Mutational analysis of a minibinder against a Nocardia asteroides DUF4351 protein

The target is a DUF4351 domain-containing protein from Nocardia asteroides, or possibly one domain of it, with the sequence: MSEPEALVTTADRLRAEGELRGRAEGEARGEVRGVVKTLLNQLRLKFGVVPEDVVETVRVADPDDLNRWAGQILTADTIEETLR

The site comprises a short strand, the loop leading into it and parts of the helices on either side. The starting design is a 75-residue minibinder: SELLFRDPDADISVYLNEDIPDHPGVDVHYRDRRGKRSIATLTKQNVAEHSGLVAELGRKSPRAREVILRTLAAL

The predicted pose of the binder on its target:
């Protein structure tokens, strides 16, 4: 009865690859959550009052939108202009 | 965030906000004059600029205003 060293070695590689992928995916999600948190903090500090639907819009936005909005907040006069 | 006070009749909730570096404060969930739900982030640094909102919140919920101001003074 011997799926011994070859199967165990293959299983070890698949497990190791899964762990590396999981870590990379977790780091990417953490980076997006960080950008969301930062943008919401900036909106809150700059504008003081943020509609709840805007908070949700930012929380679910694509990373490309988040990055564009982070630049636009520097010059926008309103939340609507920031999120255009 | 930590709920500090809720007034369900006025639809006002006050949460502690310590998530913004160097700007500890409160998040006040309320309904604006158009009926739209909004969040005001009030800090020691900006509360004077929002004195009209604080007065309006206090007319609807005197206890909410008290909690807001006492919390900001303690931070």
């Amino acid at each position: 009865m011997s799926e011994p060293e070859a199967l165990v070695t293959t299983a070890d590689r698949l497990r190791a690859e899964g762990e590396l992928r999981g870590r990379a995916e977790g780091e990417a999600r953490g980076e997006v959550r960080g950008v969301v948190k930062t943008l919401l903090n900036q909106l809150r500090l700059k504008f003081g009052v943020v509609p709840e639907d805007v908070v949700e819009t930012v929380r679910v936005a694509d990373p490309d939108d988040l990055n564009r909005w982070a630049g636009q907040i520097l010059t926008a006069d309103t939340i609507e202009e920031t999120l255009r | 965030s930590e709920l500090l006070f809720r007034d369900p009749d006025a639809d006002i909730s006050v949460y502690l906000n310590e998530d913004i570096p160097d700007h500890p404060g409160v998040d006040v969930h309320y309904r604006d004059r158009r009926g739209k739900r909004s969040i005001a982030t009030l800090t020691k640094q900006n509360v004077a600029e929002h004195s009209g909102l604080v007065a309006e919140l206090g007319r609807k919920s005197p206890r909410a205003r008290e909690v807001i101001l006492r919390t900001l003074a303690a931070l």

All structures are predicted, and the effect of each mutation is computed by comparing modelled interfaces rather than measured. Each round mutates the best binder so far, called the baseline.

Round 1. R37F replaces an arginine in the binder's fourth strand that meets target E52 through backbone hydrogen bonding, packing and a salt bridge. The variant ranks far lower than the starting design. It has no reliable pose, plausibly because phenylalanine cannot pair with the glutamate's charge.

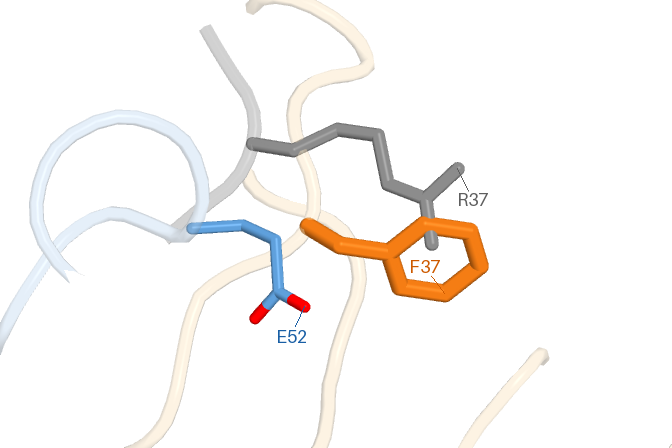
Binder mutation R37F beside target E52, with the old side chain in gray, the new one in orange and the target in blue. Dashes in these pictures mark polar contacts in a single prediction; some don't hold up in repeat predictions, and the text doesn't count them.

Round 2. L53Y alters a leucine in the binder's first helix that only grazes target V49. The mutation is predicted to impair binding severely. The binder cannot be placed with confidence; so slight a contact hardly explains this, and tyrosine may instead disturb the binder's own packing.

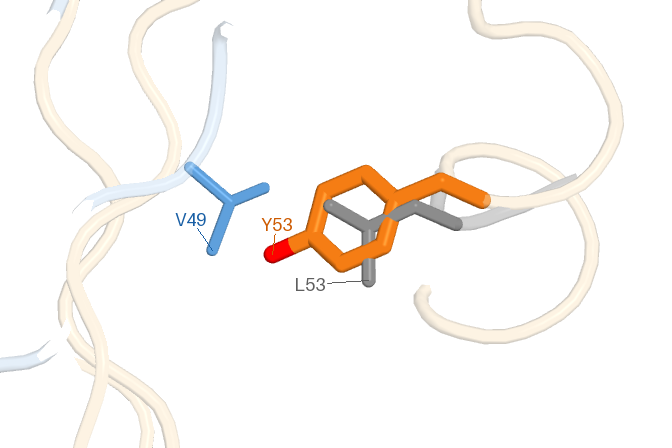
Binder mutation L53Y with target V49.

Round 3. H23F changes a loop histidine resting on target L45, and A40S changes a fourth-strand alanine in marginal contact with target G48 and V49. Together they rank far below the baseline. No dependable complex emerges, and the loss cannot be assigned to either mutation.

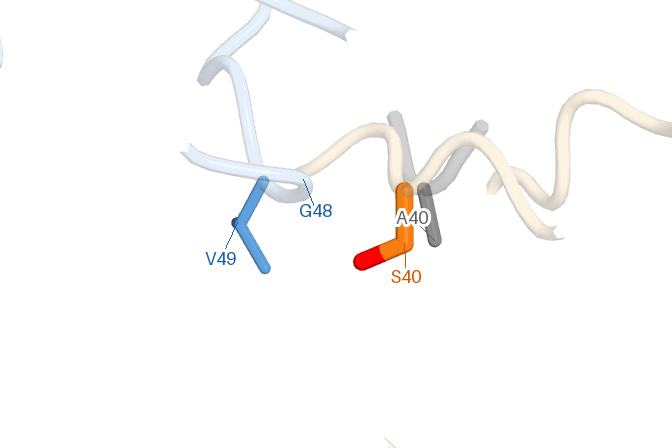
Binder mutation A40S with target G48 and V49.

Round 4. A40G removes the binder methyl group lying near target G48 and V49. The design ranks much lower. Glycine keeps the same faint contacts, so these do not explain the result; added flexibility may destabilize the strand that pairs with the target.

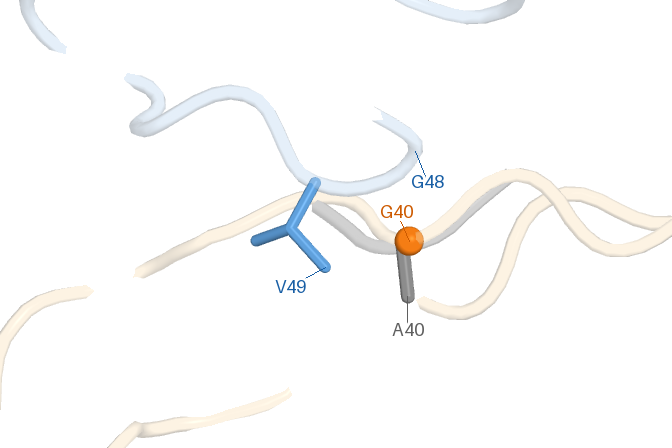
Binder mutation A40G with target G48 and V49.

Round 5. I20T replaces a loop isoleucine packed against target N41 and L45, while A40I enlarges the alanine beside target G48 and V49. The pair is predicted to impair binding strongly. T20 retains only L45, and I40 packs against G48 and V49. Binder N17 gains a hydrogen bond to target N41, and binder D27 and I39 engage target R44, but binder T41 loses its backbone hydrogen bond to G48. Disturbed strand pairing may outweigh the gains, although neither mutation is isolated.

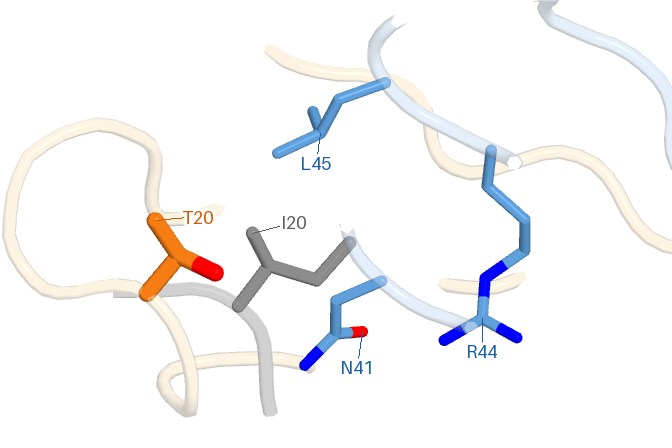
Binder mutation I20T with target N41, R44 and L45.

Round 6. T41Q exchanges a fourth-strand threonine that lies against target R44 and pairs with the backbone of target G48. The result ranks far lower. Glutamine makes the same contacts, which leaves the drop unexplained, though a long, flexible polar side chain may be costly to hold in place.

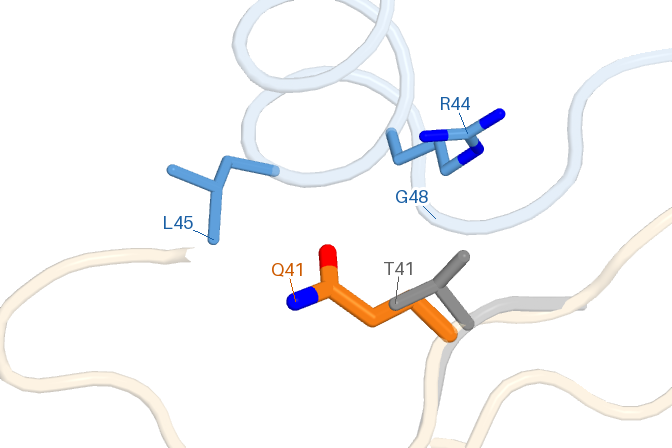
Binder mutation T41Q with target R44, L45 and G48.

Round 7. A40W puts tryptophan in place of the alanine that skims target G48 and V49. Binding is predicted to be greatly impaired. The pose becomes uncertain. Taken with the glycine result, this suggests that the position needs a side chain but has little room for one.

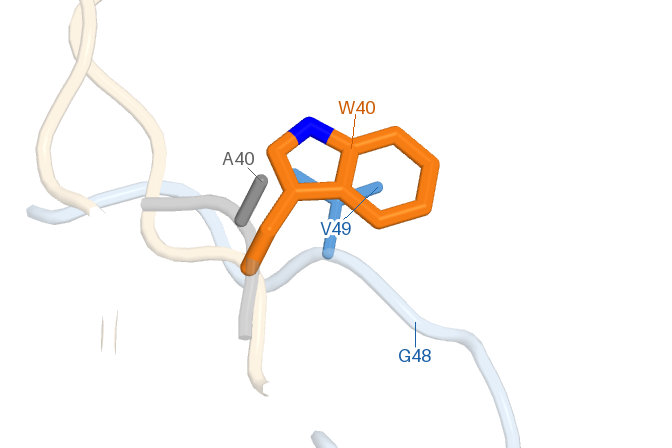
Binder mutation A40W with target G48 and V49.

Round 8. H23V replaces the loop histidine that sits against target L45. This design ranks higher and becomes the baseline. Valine touches L45 only lightly, and binder H29 loses its hydrogen bond to target E52, so the contacts do not account for the gain. A compact nonpolar residue may suit the loop and the neighboring leucine better than a polar ring.

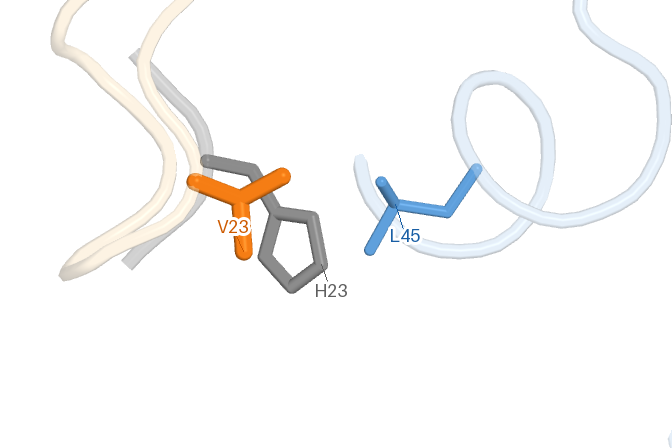
Binder mutation H23V with target L45.

Round 9. I39F changes a fourth-strand isoleucine that pairs with the backbone of target V50 and leans on target E52. The variant ranks far below the new baseline. No credible binding arrangement is found, perhaps because the ring crowds the paired strands.

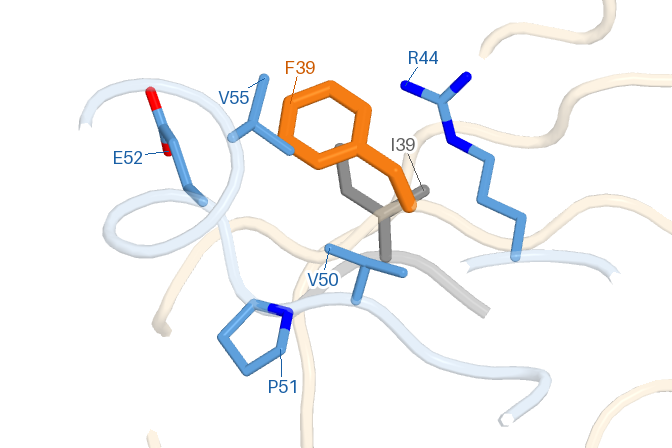
Binder mutation I39F with target R44, V50, P51, E52 and V55.

Round 10. T41F replaces the threonine that contacts target R44 and shares a backbone hydrogen bond with target G48. It is predicted to improve binding and is carried forward with H23V. Phenylalanine keeps both interactions. Binder D27 now packs against R44 and binder H29 regains its bond to target E52, while binder Y30 loses its packing with target V49. An aromatic face probably offers the arginine a broader surface than threonine or glutamine does, possibly with cation–π attraction.

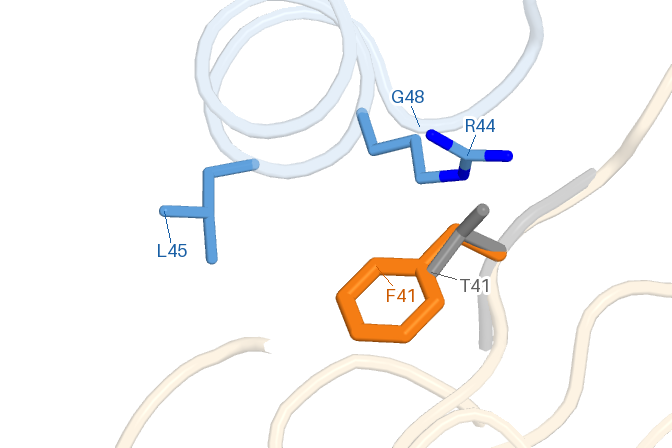
Binder mutation T41F with target R44, L45 and G48.

Round 11. D27E lengthens a third-strand aspartate that packs and forms a salt bridge with target R44, and F41I replaces the phenylalanine contacting target R44 and G48. The double mutant ranks much lower. Its placement on the target is unreliable. Both mutations alter the surroundings of R44, and either or both could be responsible.

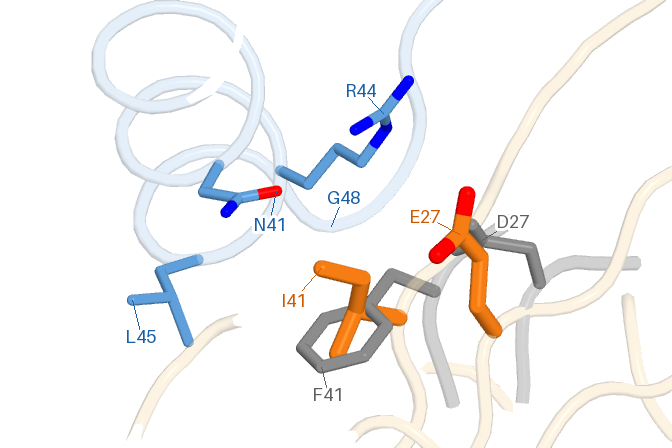
Binder mutations F41I and D27E with target N41, R44, L45 and G48.

Round 12. H29F replaces a third-strand histidine hydrogen-bonded to target E52. The change is predicted to impair binding sharply. Phenylalanine only brushes E52, and binder R37 loses its salt bridge to that residue. As in round 1, the glutamate appears to need polar partners.

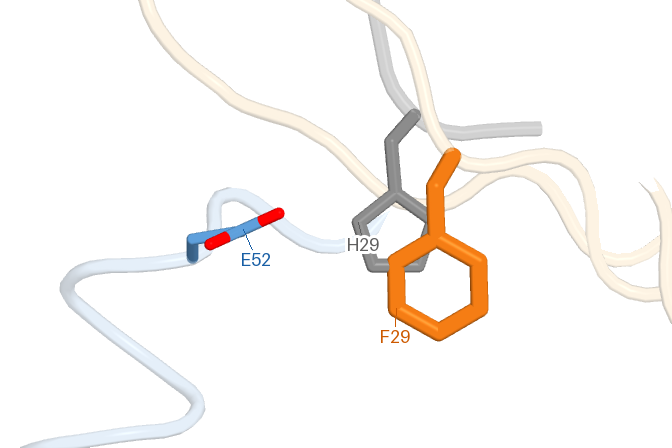
Binder mutation H29F with target E52.

Round 13. F41Q substitutes glutamine for the phenylalanine that rests on target R44 and pairs with target G48. The design ranks far lower. Glutamine preserves these contacts, packs against target L45 and hydrogen-bonds to its backbone. Binder Y30 returns to target V49, while binder D27 stops packing against R44. The added contacts apparently cannot replace an aromatic ring beside the arginine.

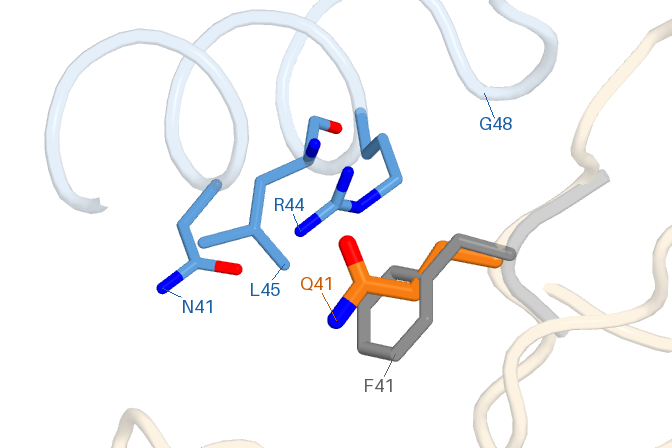
Binder mutation F41Q with target N41, R44, L45 and G48.

Round 14. V23A shortens the loop valine, which in the current baseline packs against target L45. The variant ranks lower. Alanine scarcely reaches L45, suggesting that some nonpolar bulk is useful here.

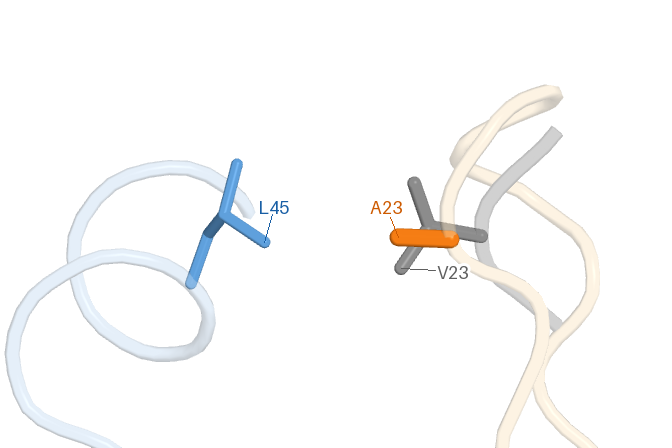
Binder mutation V23A with target L45.

Round 15. K36N replaces a fourth-strand lysine that lies on target P51 and forms a salt bridge with target D53. The ranking is essentially unchanged, and the baseline keeps K36. Asparagine makes no persistent target contact, so the lysine's interactions seem to contribute little, as is common for exposed salt bridges.

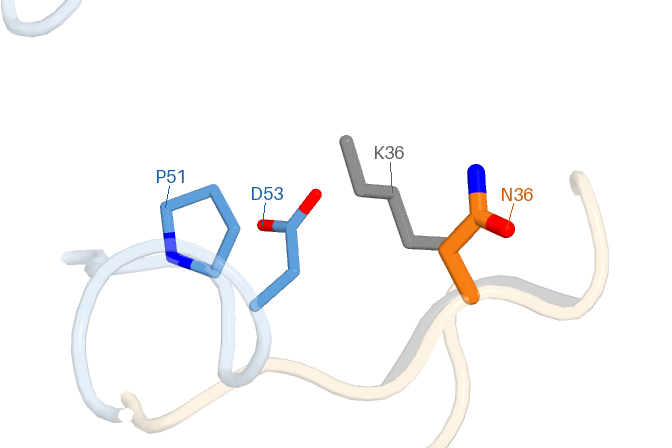
Binder mutation K36N with target P51 and D53.

Round 16. N17S changes a second-strand asparagine in faint contact with target N41 and R44, and S38Q changes a fourth-strand serine that skirts target V49 through E52. The pair ranks higher, and both are kept. S17 hydrogen-bonds to R44, and Q38 packs against V49 and P51. Binder D19 gains a salt bridge to R44 but loses packing with target K37, and binder D27 loses packing with R44. The gain may reflect added polar partners for the arginine, better coverage of the target strand, or both.

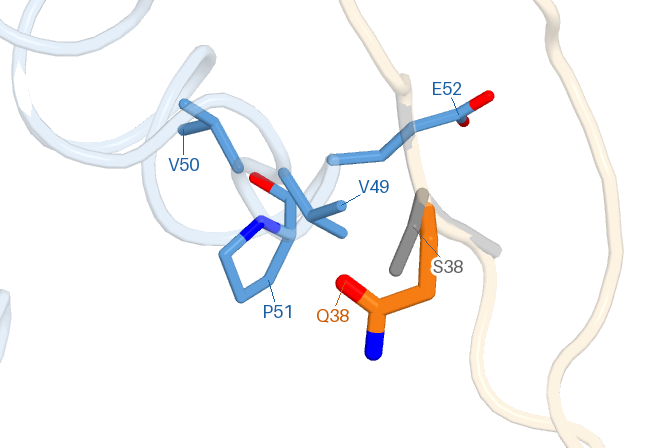
Binder mutation S38Q with target V49, V50, P51 and E52.

The best design is that of round 16, carrying N17S, H23V, S38Q and T41F. It ranks far higher than the start, and its interface is confidently predicted. Its sequence is: SELLFRDPDADISVYLSEDIPDVPGVDVHYRDRRGKRQIAFLTKQNVAEHSGLVAELGRKSPRAREVILRTLAAL

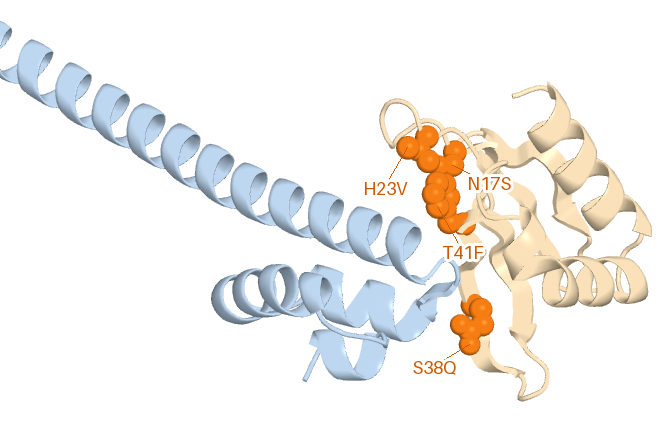
The final complex, with the target in pale blue, the binder in pale orange and side chains that differ from the start as orange spheres.

The predictions favor a binder that pairs a strand with the target, joining the backbones of binder R37, I39 and F41 to target E52, V50 and G48, respectively. At one end, target E52 is best served by a positive charge at binder position 37 and a hydrogen-bonding side chain at 29. At the other, target R44 favors an aromatic ring at binder position 41. The best design also surrounds that arginine with binder S17, D19 and D27, and covers target V49 and P51 with binder Q38, although their separate contributions are untested. Near target L45, valine is the preferred residue among those tried at binder position 23, alongside the retained I20. Binder K36 appears dispensable.

The predictions disfavor phenylalanine in place of the polar partners of target E52, glutamine at binder position 41, and the aromatic replacements tried at binder positions 39, 40 and 53. Binder position 40 is best left as alanine, since glycine also ranks far lower. Extra contacts alone do not ensure a higher rank.